A nanobody against a CBS domain-containing protein

The surface this nanobody covered was part helix and part loop, a patch of hydrophobic side chains bordered by charged ones. It belonged to a CBS domain-containing protein from Bacteriovoracales, and the sequence used may be just one domain of that protein. All structures and binding effects here were computed, not measured, so they may be mistaken.

The target sequence: MENMTANMYVISNLTFLAPESTVFDAYERMKRDQIHHIPVVANGEAIGIISDRDLQFVTLAGNSQNIKCKDIMTEAPVIVDTTTPLTDVADLMIGKKVNSVLINNSEGKVVGIFTSTDALKLLATQK

The starting nanobody: QVQLQESGGGLVQAGGSLRLSCAASGNPRLIATMGWYRQAPGKEREFVAAILRGGITLYADSVKGRFTISRDNAKNTVYLQMNSLKPEDTAVYYCASKGGAYWGQGTQVTVSS

The two are predicted to dock like this:
Amino acid sequence: MENMTANMYVISNLTFLAPESTVFDAYERMKRDQIHHIPVVANGEAIGIISDRDLQFVTLAGNSQNIKCKDIMTEAPVIVDTTTPLTDVADLMIGKKVNSVLINNSEGKVVGIFTSTDALKLLATQK
Amino acid sequence: QVQLQESGGGLVQAGGSLRLSCAASGNPRLIATMGWYRQAPGKEREFVAAILRGGITLYADSVKGRFTISRDNAKNTVYLQMNSLKPEDTAVYYCASKGGAYWGQGTQVTVSS
Repeated sequence: MENMTANMYVISNLTFLAPESTVFDAYERMKRDQIHHIPVVANGEAIGIISDRDLQFVTLAGNSQNIKCKDIMTEAPVIVDTTTPLTDVADLMIGKKVNSVLINNSEGKVVGIFTSTDALKLLATQK
Repeated sequence: QVQLQESGGGLVQAGGSLRLSCAASGNPRLIATMGWYRQAPGKEREFVAAILRGGITLYADSVKGRFTISRDNAKNTVYLQMNSLKPEDTAVYYCASKGGAYWGQGTQVTVSS
């Protein structure tokens, strides 16, 4: 259990969005894939992350087809590599006060995401 | 690590104006989008206005044309100019960032008829 690493959260068909994608696209992808965080990727690199909370201002104003992900995303996402122990990931999330981190492979590609919800689910399974 | 502090609330007659301020501090990544919600007694919190990255502004239909949101990036301060106030605008106004993930303590606005 203590040797669990970020590799456990690598996803083979990771959903990501372009900075020019609309908030409507982000909302639809979150609903379709039942996820709450999506990396924003430009030129193969993560430049931001969007959560369902980030969409609220735009959706409540009824403007989700006109506003782009780059206008609401959190820039400079926190990134770990696949070998990072999950306990270190959790410490990093607490220290940086973030609810998600992105996971890069050795080639610098975003291959996964680990969220606060993932941490809670993991704890719940360790009866 | 976000601190949001509202000011500028008070009592005003219908038809009058108030300007609310929200001073923000903390992680710049978490205060890049900011806005206002309000909550009247016995009602749910409702969206009022937001200002996004690059200065894009959004408004609830109930306040369009009467309220203007703006930001002074040098001061990390967001303003809500409220004109043509109505009694139904009476509420506690909350500054918020990151779509409502972070909140201030609120400032009371009371509009008398």

Numbering runs straight along each chain, without an antibody scheme. In the starting model, the target's F57 sat on a helix, surrounded by binder residues from the framework and all three CDRs. The binder's CDR2 reached across the target's I67, D71, I72 and E75, while CDR3 met its D54 and T74. Both chains have an R53, so I will say which one I mean. A script chose the edits, all on the binder, and each design was built on and compared with the current lead, initially the starting nanobody.

The first design carried L52Q, in CDR2, where the leucine rested against the target's F57, I67 and I72. The edit was predicted to weaken binding sharply. No reliable placement emerged for the nanobody, so there were no new contacts to read. Probably a polar amide was a poor partner for three hydrophobic side chains.

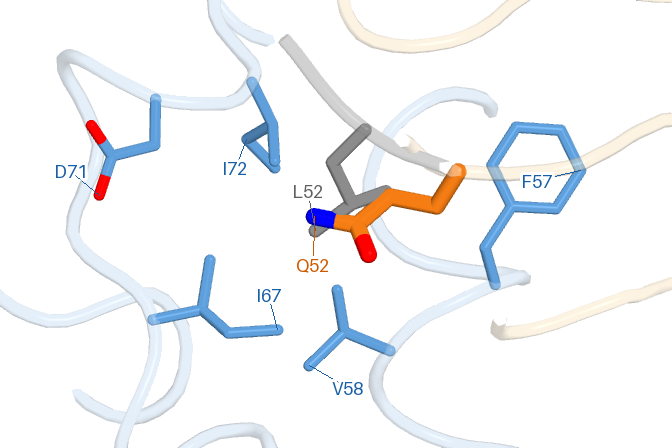
L52Q near the target's F57, I67 and I72, with the old side chain gray, the new one orange and target residues blue. Each close-up shows one of several predicted models, with close polar atoms joined by dashes; a bond that most other predictions lack is treated as absent in the text.

Next door came R53H. The binder's arginine touched the target's D71, I72 and E75, with a backbone-to-backbone hydrogen bond to D71 and a salt bridge to E75. Predicted binding weakened. Histidine still met I72 and E75 and hydrogen-bonded to the backbone of the target's M73, but the D71 bond and the salt bridge were gone. A shorter, mostly neutral side chain likely could not replace that charge pairing.

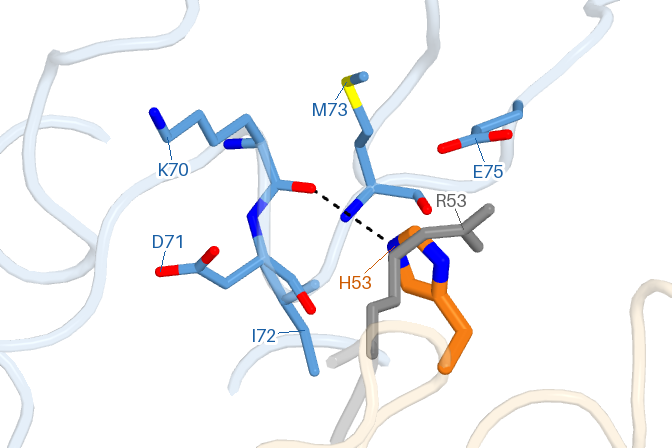
R53H beside the target's D71, I72, M73 and E75.

L58F changed a CDR2 leucine that lay against the target's V58, A61, N63 and I67. Binding was predicted to be far weaker, and the complex could not be modelled with confidence. Phenylalanine is hydrophobic too, so the trouble may have been fitting a broad, rigid ring where a branched chain had been.

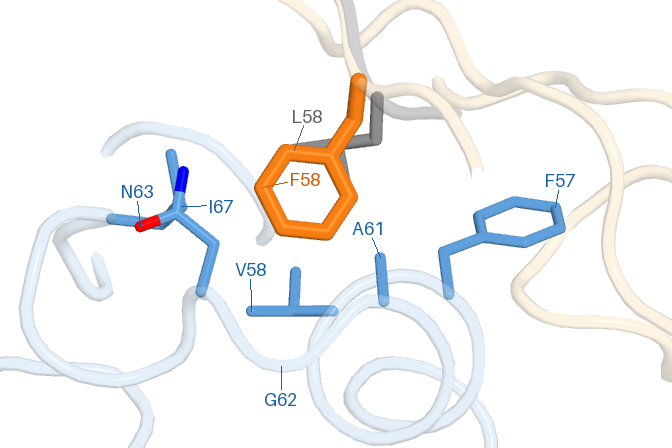
L58F among the target's V58, A61, N63 and I67.

In CDR3, A96G removed a methyl group that touched the target's F57. This was predicted to weaken binding. Glycine made no lasting contact, and a few others slipped, including that of the binder's Y37 with the target's L60. The methyl probably filled a small space beside the ring, though glycine's flexibility could also have mattered.

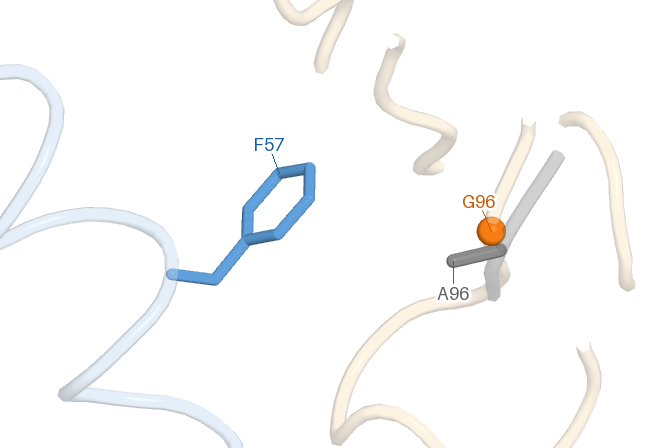
A96G next to the target's F57.

The next design paired R29V with R53Y. The binder's R29, in CDR1, touched the target's E75 and A76, and its R53 made the salt bridge to E75. Together the edits were predicted to weaken binding greatly, and the nanobody's position became uncertain. Taking two positive charges away from one glutamate was a plausible cause, but their shares could not be separated.

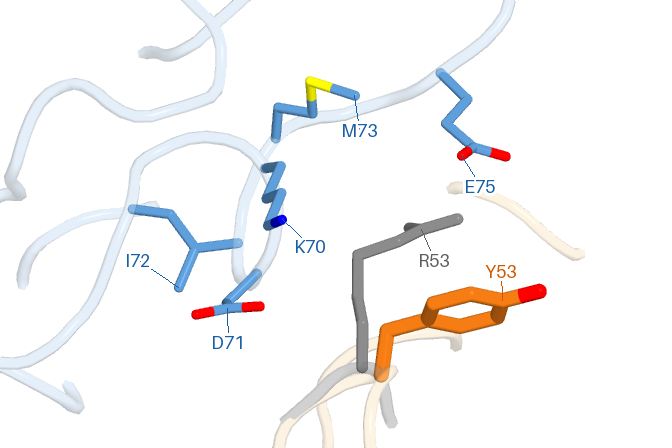
R53Y laid onto the earlier design's pose, near the target's D71, I72 and E75.

L58N returned to the leucine that met the target's V58, A61, N63 and I67. The prediction was much weaker binding, with no trustworthy model of the complex. Since a large aromatic and a small polar residue had both fared badly, this spot seemed to need leucine's shape as well as its hydrophobicity.

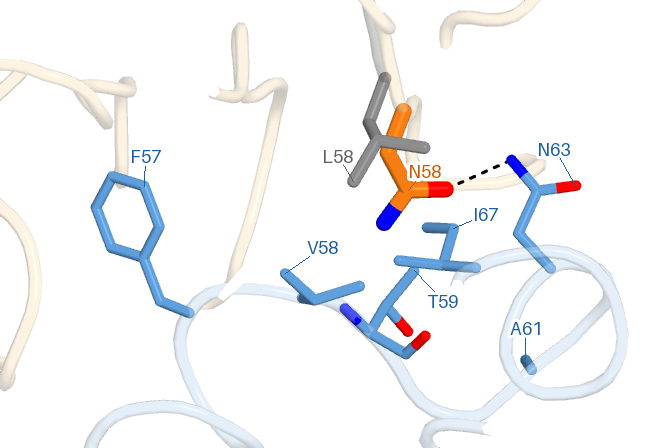
L58N near the target's V58, A61, N63 and I67.

G99R altered a CDR3 glycine that only grazed the target's R53, Q56 and F57. It was predicted to weaken binding severely, and no dependable pose was found. Arginine may have been too bulky, or repelled by the target's R53, or the loop may have needed a backbone shape that comes easily only to glycine.

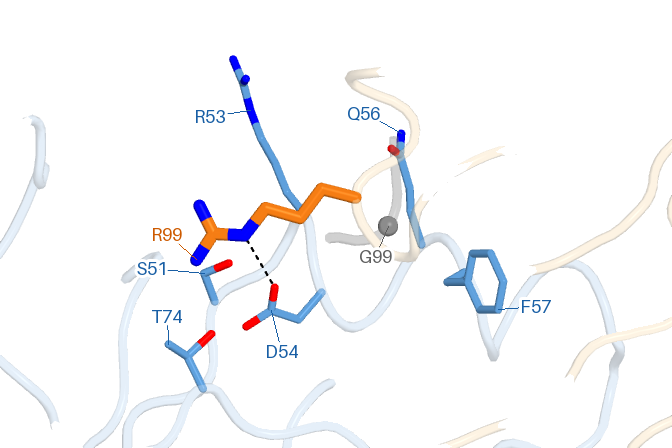
G99R facing the target's R53, D54, Q56 and F57.

Then came M34Y, in CDR1, where methionine had only marginal contact with the target's F57. This edit was predicted to strengthen binding, and the design became the current lead. Tyrosine was just as marginal, but the binder's A32 and T33 now reached the target's I72, while two contacts elsewhere faded. Position 34 usually points into a nanobody's core, so the ring may have worked indirectly, by repositioning the loop.

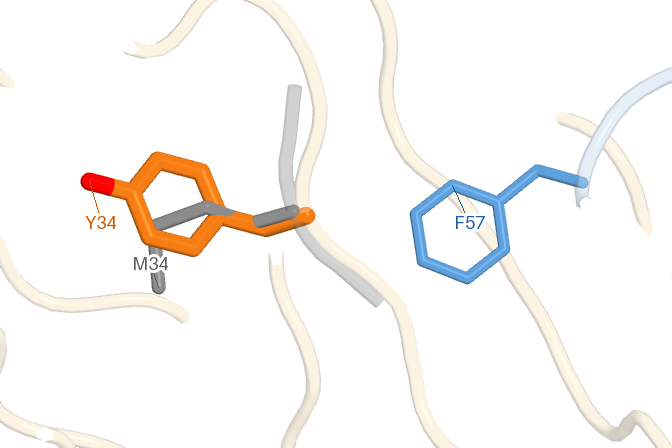
M34Y and the target's F57.

R53H was then tried on this background, where the binder's arginine hydrogen-bonded to the backbones of the target's K70, D71 and M73 and formed the salt bridge to E75. The edit was predicted to weaken binding. Histidine kept the D71 and M73 bonds and touched I72, but lost K70 and E75. Both histidine designs lacked the salt bridge, which pointed to the charge as important.

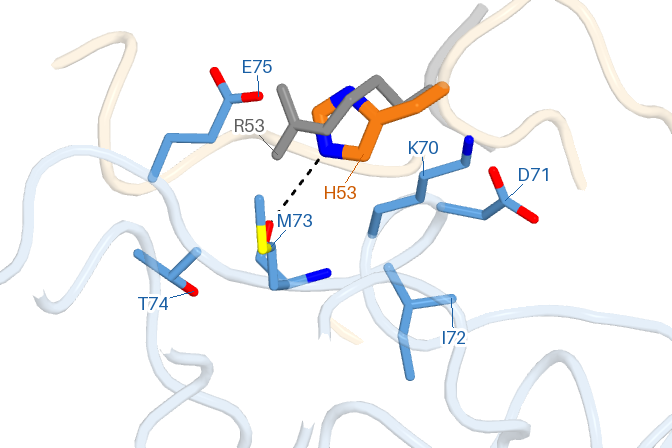
R53H near the target's K70, D71, M73 and E75.

A101E replaced a CDR3 alanine that just brushed the target's R53. Predicted binding grew stronger, and this design took over as the current lead. The glutamate lay against that arginine. No salt bridge appeared, but longer reach and an opposite charge could both have helped.

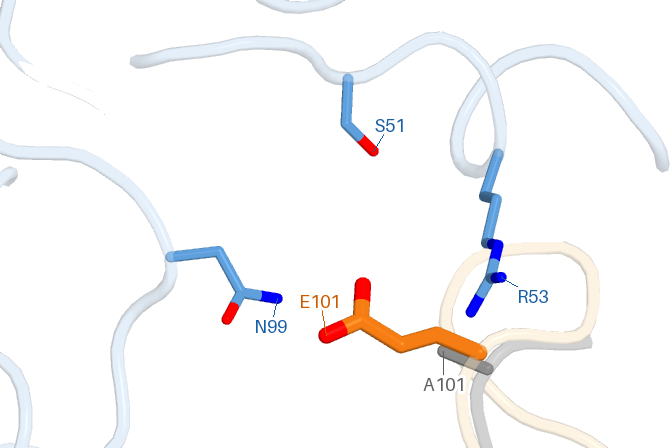
A101E beside the target's R53.

Two CDR1 edits followed together, L30H and A32P. The leucine skimmed the target's T74, E75 and A76, and the alanine touched its I72. The pair was predicted to strengthen binding, so both were carried into the current lead. Histidine had no persistent contact, whereas proline met both I72 and M73. Its ring may have added hydrophobic surface and stiffened the loop, but neither edit was tested alone, so neither could take the credit.

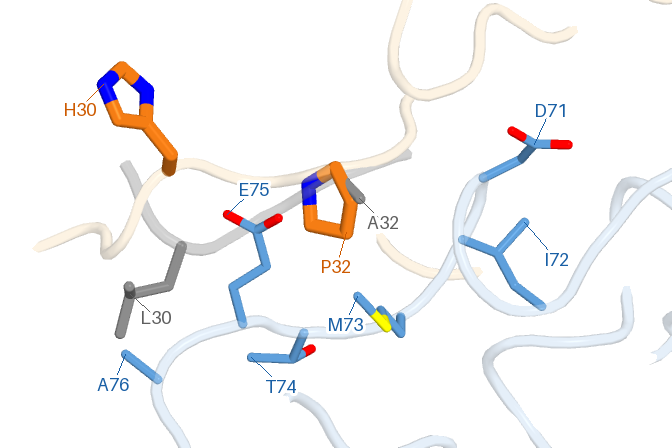
L30H and A32P along the target's I72, M73, T74, E75 and A76.

L52F took up the CDR2 leucine again, which by now contacted the target's I67 and I72. A large loss of binding was predicted, and the nanobody had no convincing placement. The ring was probably too big for the space beside the two isoleucines.

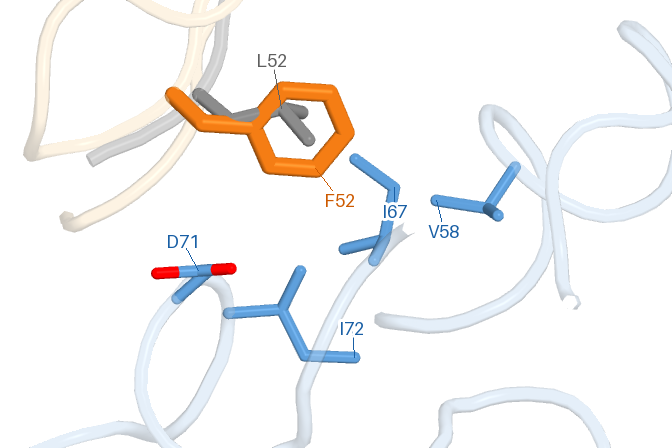
L52F near the target's I67 and I72.

Another design combined P32G and G35K. The proline sat against the target's I72 and M73, and the glycine was at the fringe of its F57. Binding was predicted to weaken greatly. The pose shifted, G32 held no regular contact, and K35 lay against F57 while the binder's Y37 lost both F57 and L60. Lysine may have crowded the aromatic ring, or glycine may have loosened the loop, or both.

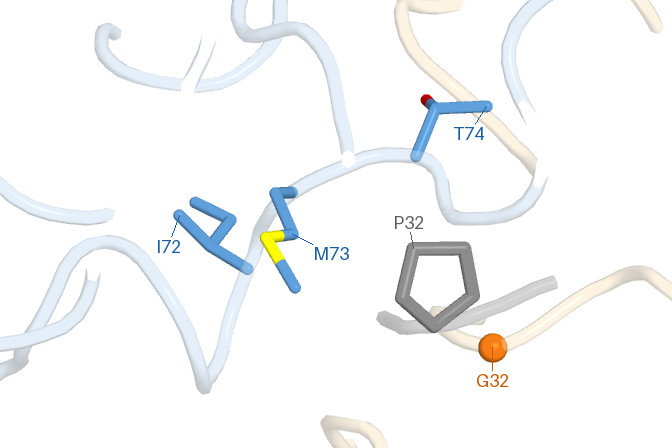
P32G beside the target's I72, M73 and T74.

Y34M restored the original methionine in place of a tyrosine that scarcely reached the target's F57. The reversal was predicted to weaken binding substantially. Methionine was equally peripheral, and the binder's A96 lost F57 and its Q1 lost the target's K97, though its E101 gained a contact with the target's R53. Direct contacts at position 34 did not explain the result, which again suggested a structural role for tyrosine.

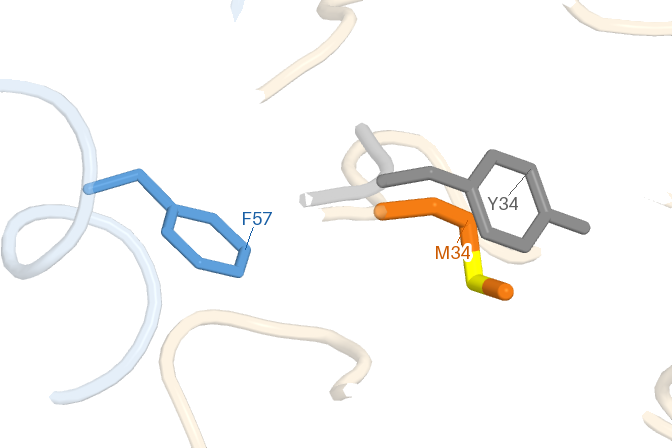
Y34M and the target's F57.

T33S was next combined with Y34M. The binder's threonine touched the target's F57 and I72, while the tyrosine only skirted F57. Here the prediction was far weaker binding. Serine kept F57 but lost I72, and the binder's P32 let go of I72 and M73. Threonine's methyl may have helped hold the loop there, but Y34M alone had caused a large drop, so serine's part was unclear.

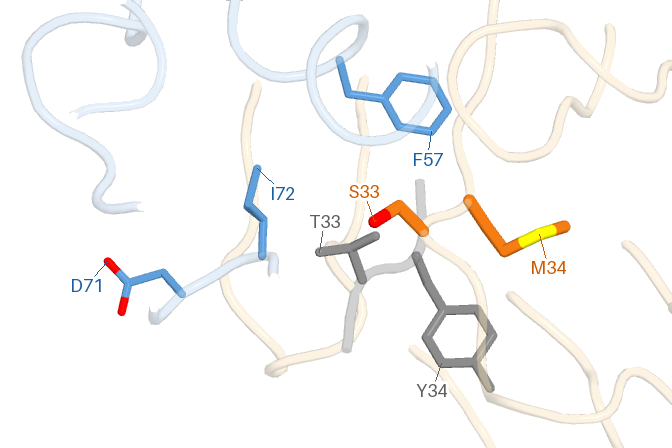
T33S and Y34M near the target's F57, D71 and I72.

In CDR2, L52I came with I56H. The leucine contacted the target's I67 and I72, and the isoleucine at 56 its D71. These edits were predicted to weaken binding. I52 kept both partners, H56 had no stable contact, and among other losses the salt bridge from the binder's K98 to the target's D54 disappeared. Either edit could have nudged the nanobody out of register.

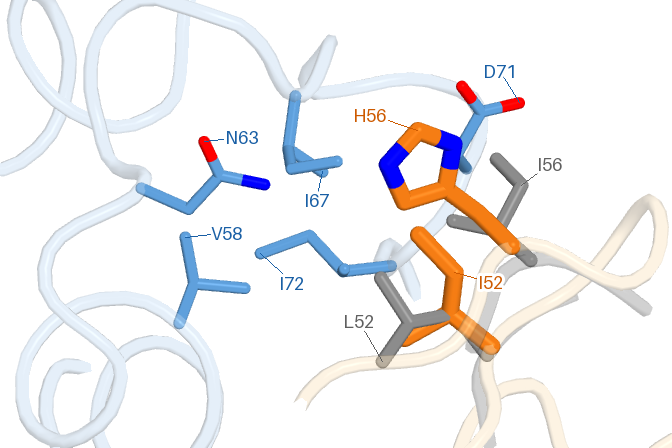
L52I and I56H near the target's I67, D71 and I72.

R53Y was then made alone, replacing the binder arginine that bonded to the target's backbone at K70, D71 and M73 and paired with E75. It was predicted to weaken binding a great deal. Tyrosine kept the D71 bond and hydrogen-bonded to E75, but the K70 and M73 bonds went, as did the binder's K98 bridge to the target's D54. A neutral hydroxyl apparently could not stand in for arginine's charge and several hydrogen-bond donors.

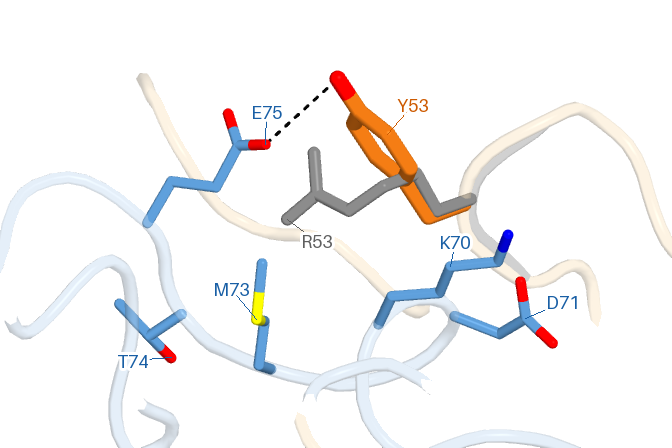
R53Y near the target's K70, D71, M73 and E75.

T33S and L52F were made together, at a threonine touching the target's F57 and I72 and a leucine touching its I67 and I72. Predicted binding fell steeply, and no credible pose remained. L52F had done the same alone, so the design said little about serine.

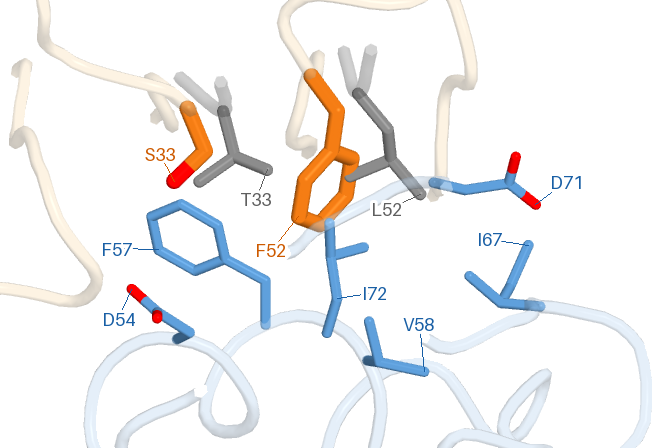
T33S and L52F around the target's F57, I67 and I72.

L52T put a smaller, more polar residue in place of the leucine lying on the target's I67 and I72. This was predicted to weaken binding severely. Threonine came only faintly into contact with the target's D71 and I72, and the binder's R53 lost its bonds to the target's K70 and D71. Leucine therefore seemed both to fill the hydrophobic space and to hold its neighbor in position.

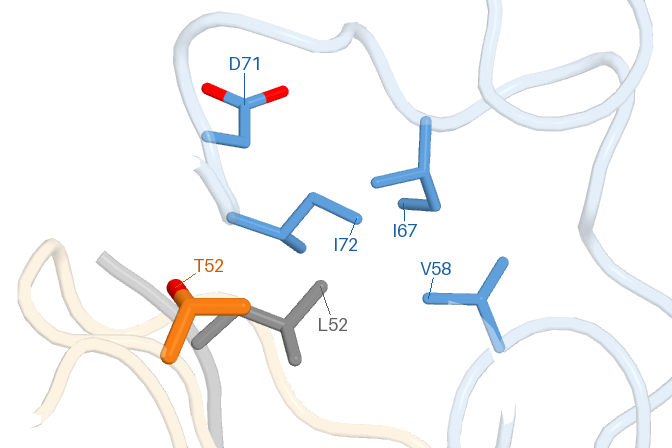
L52T near the target's I67, D71 and I72.

The best design overall carried L30H, A32P, M34Y and A101E. It was predicted to bind far more strongly than the starting nanobody, and its interface was modelled with confidence.

Its sequence: QVQLQESGGGLVQAGGSLRLSCAASGNPRHIPTYGWYRQAPGKEREFVAAILRGGITLYADSVKGRFTISRDNAKNTVYLQMNSLKPEDTAVYYCASKGGEYWGQGTQVTVSS

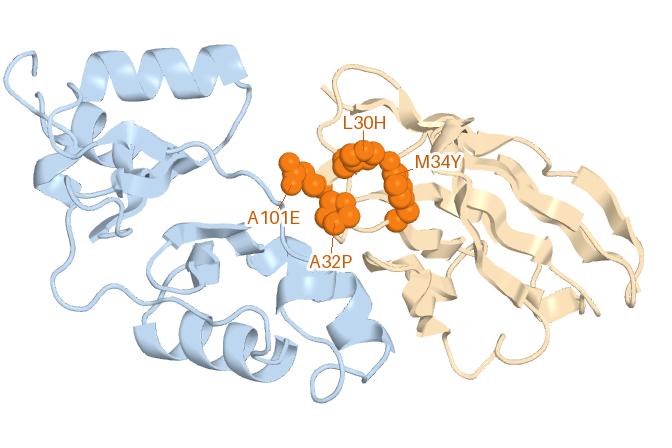
The whole final complex, with the target pale blue, the binder pale orange and the changed side chains as orange spheres.

So what did this target want? The predictions favored a close-fitting, largely hydrophobic cradle for its F57, formed by the binder's T33, Y37, F47, A50 and A96, of which only positions 33 and 96 were varied. They favored leucine at binder position 52, against the target's I67 and I72, and at 58, against its V58, A61 and N63. Aromatic and polar replacements were strongly disfavored at both.

Around that center, the predictions favored arginine at binder position 53, to pair with the target's E75 and bond to the nearby backbone. The binder's K98 bridged to the target's D54, though it was never edited. Glutamate was preferred to alanine at binder position 101, near the target's R53, although in the final model it also sat close to the like charge of the target's D54. In CDR1 the preference was for tyrosine at 34, probably as a support, and for proline at 32 together with histidine at 30.

On these predictions, the things to avoid were stripping the positive charge from binder position 53, trimming A96 to glycine, returning Y34 to methionine, and putting a long, positive side chain in place of the binder's G99 or, less certainly, its G35.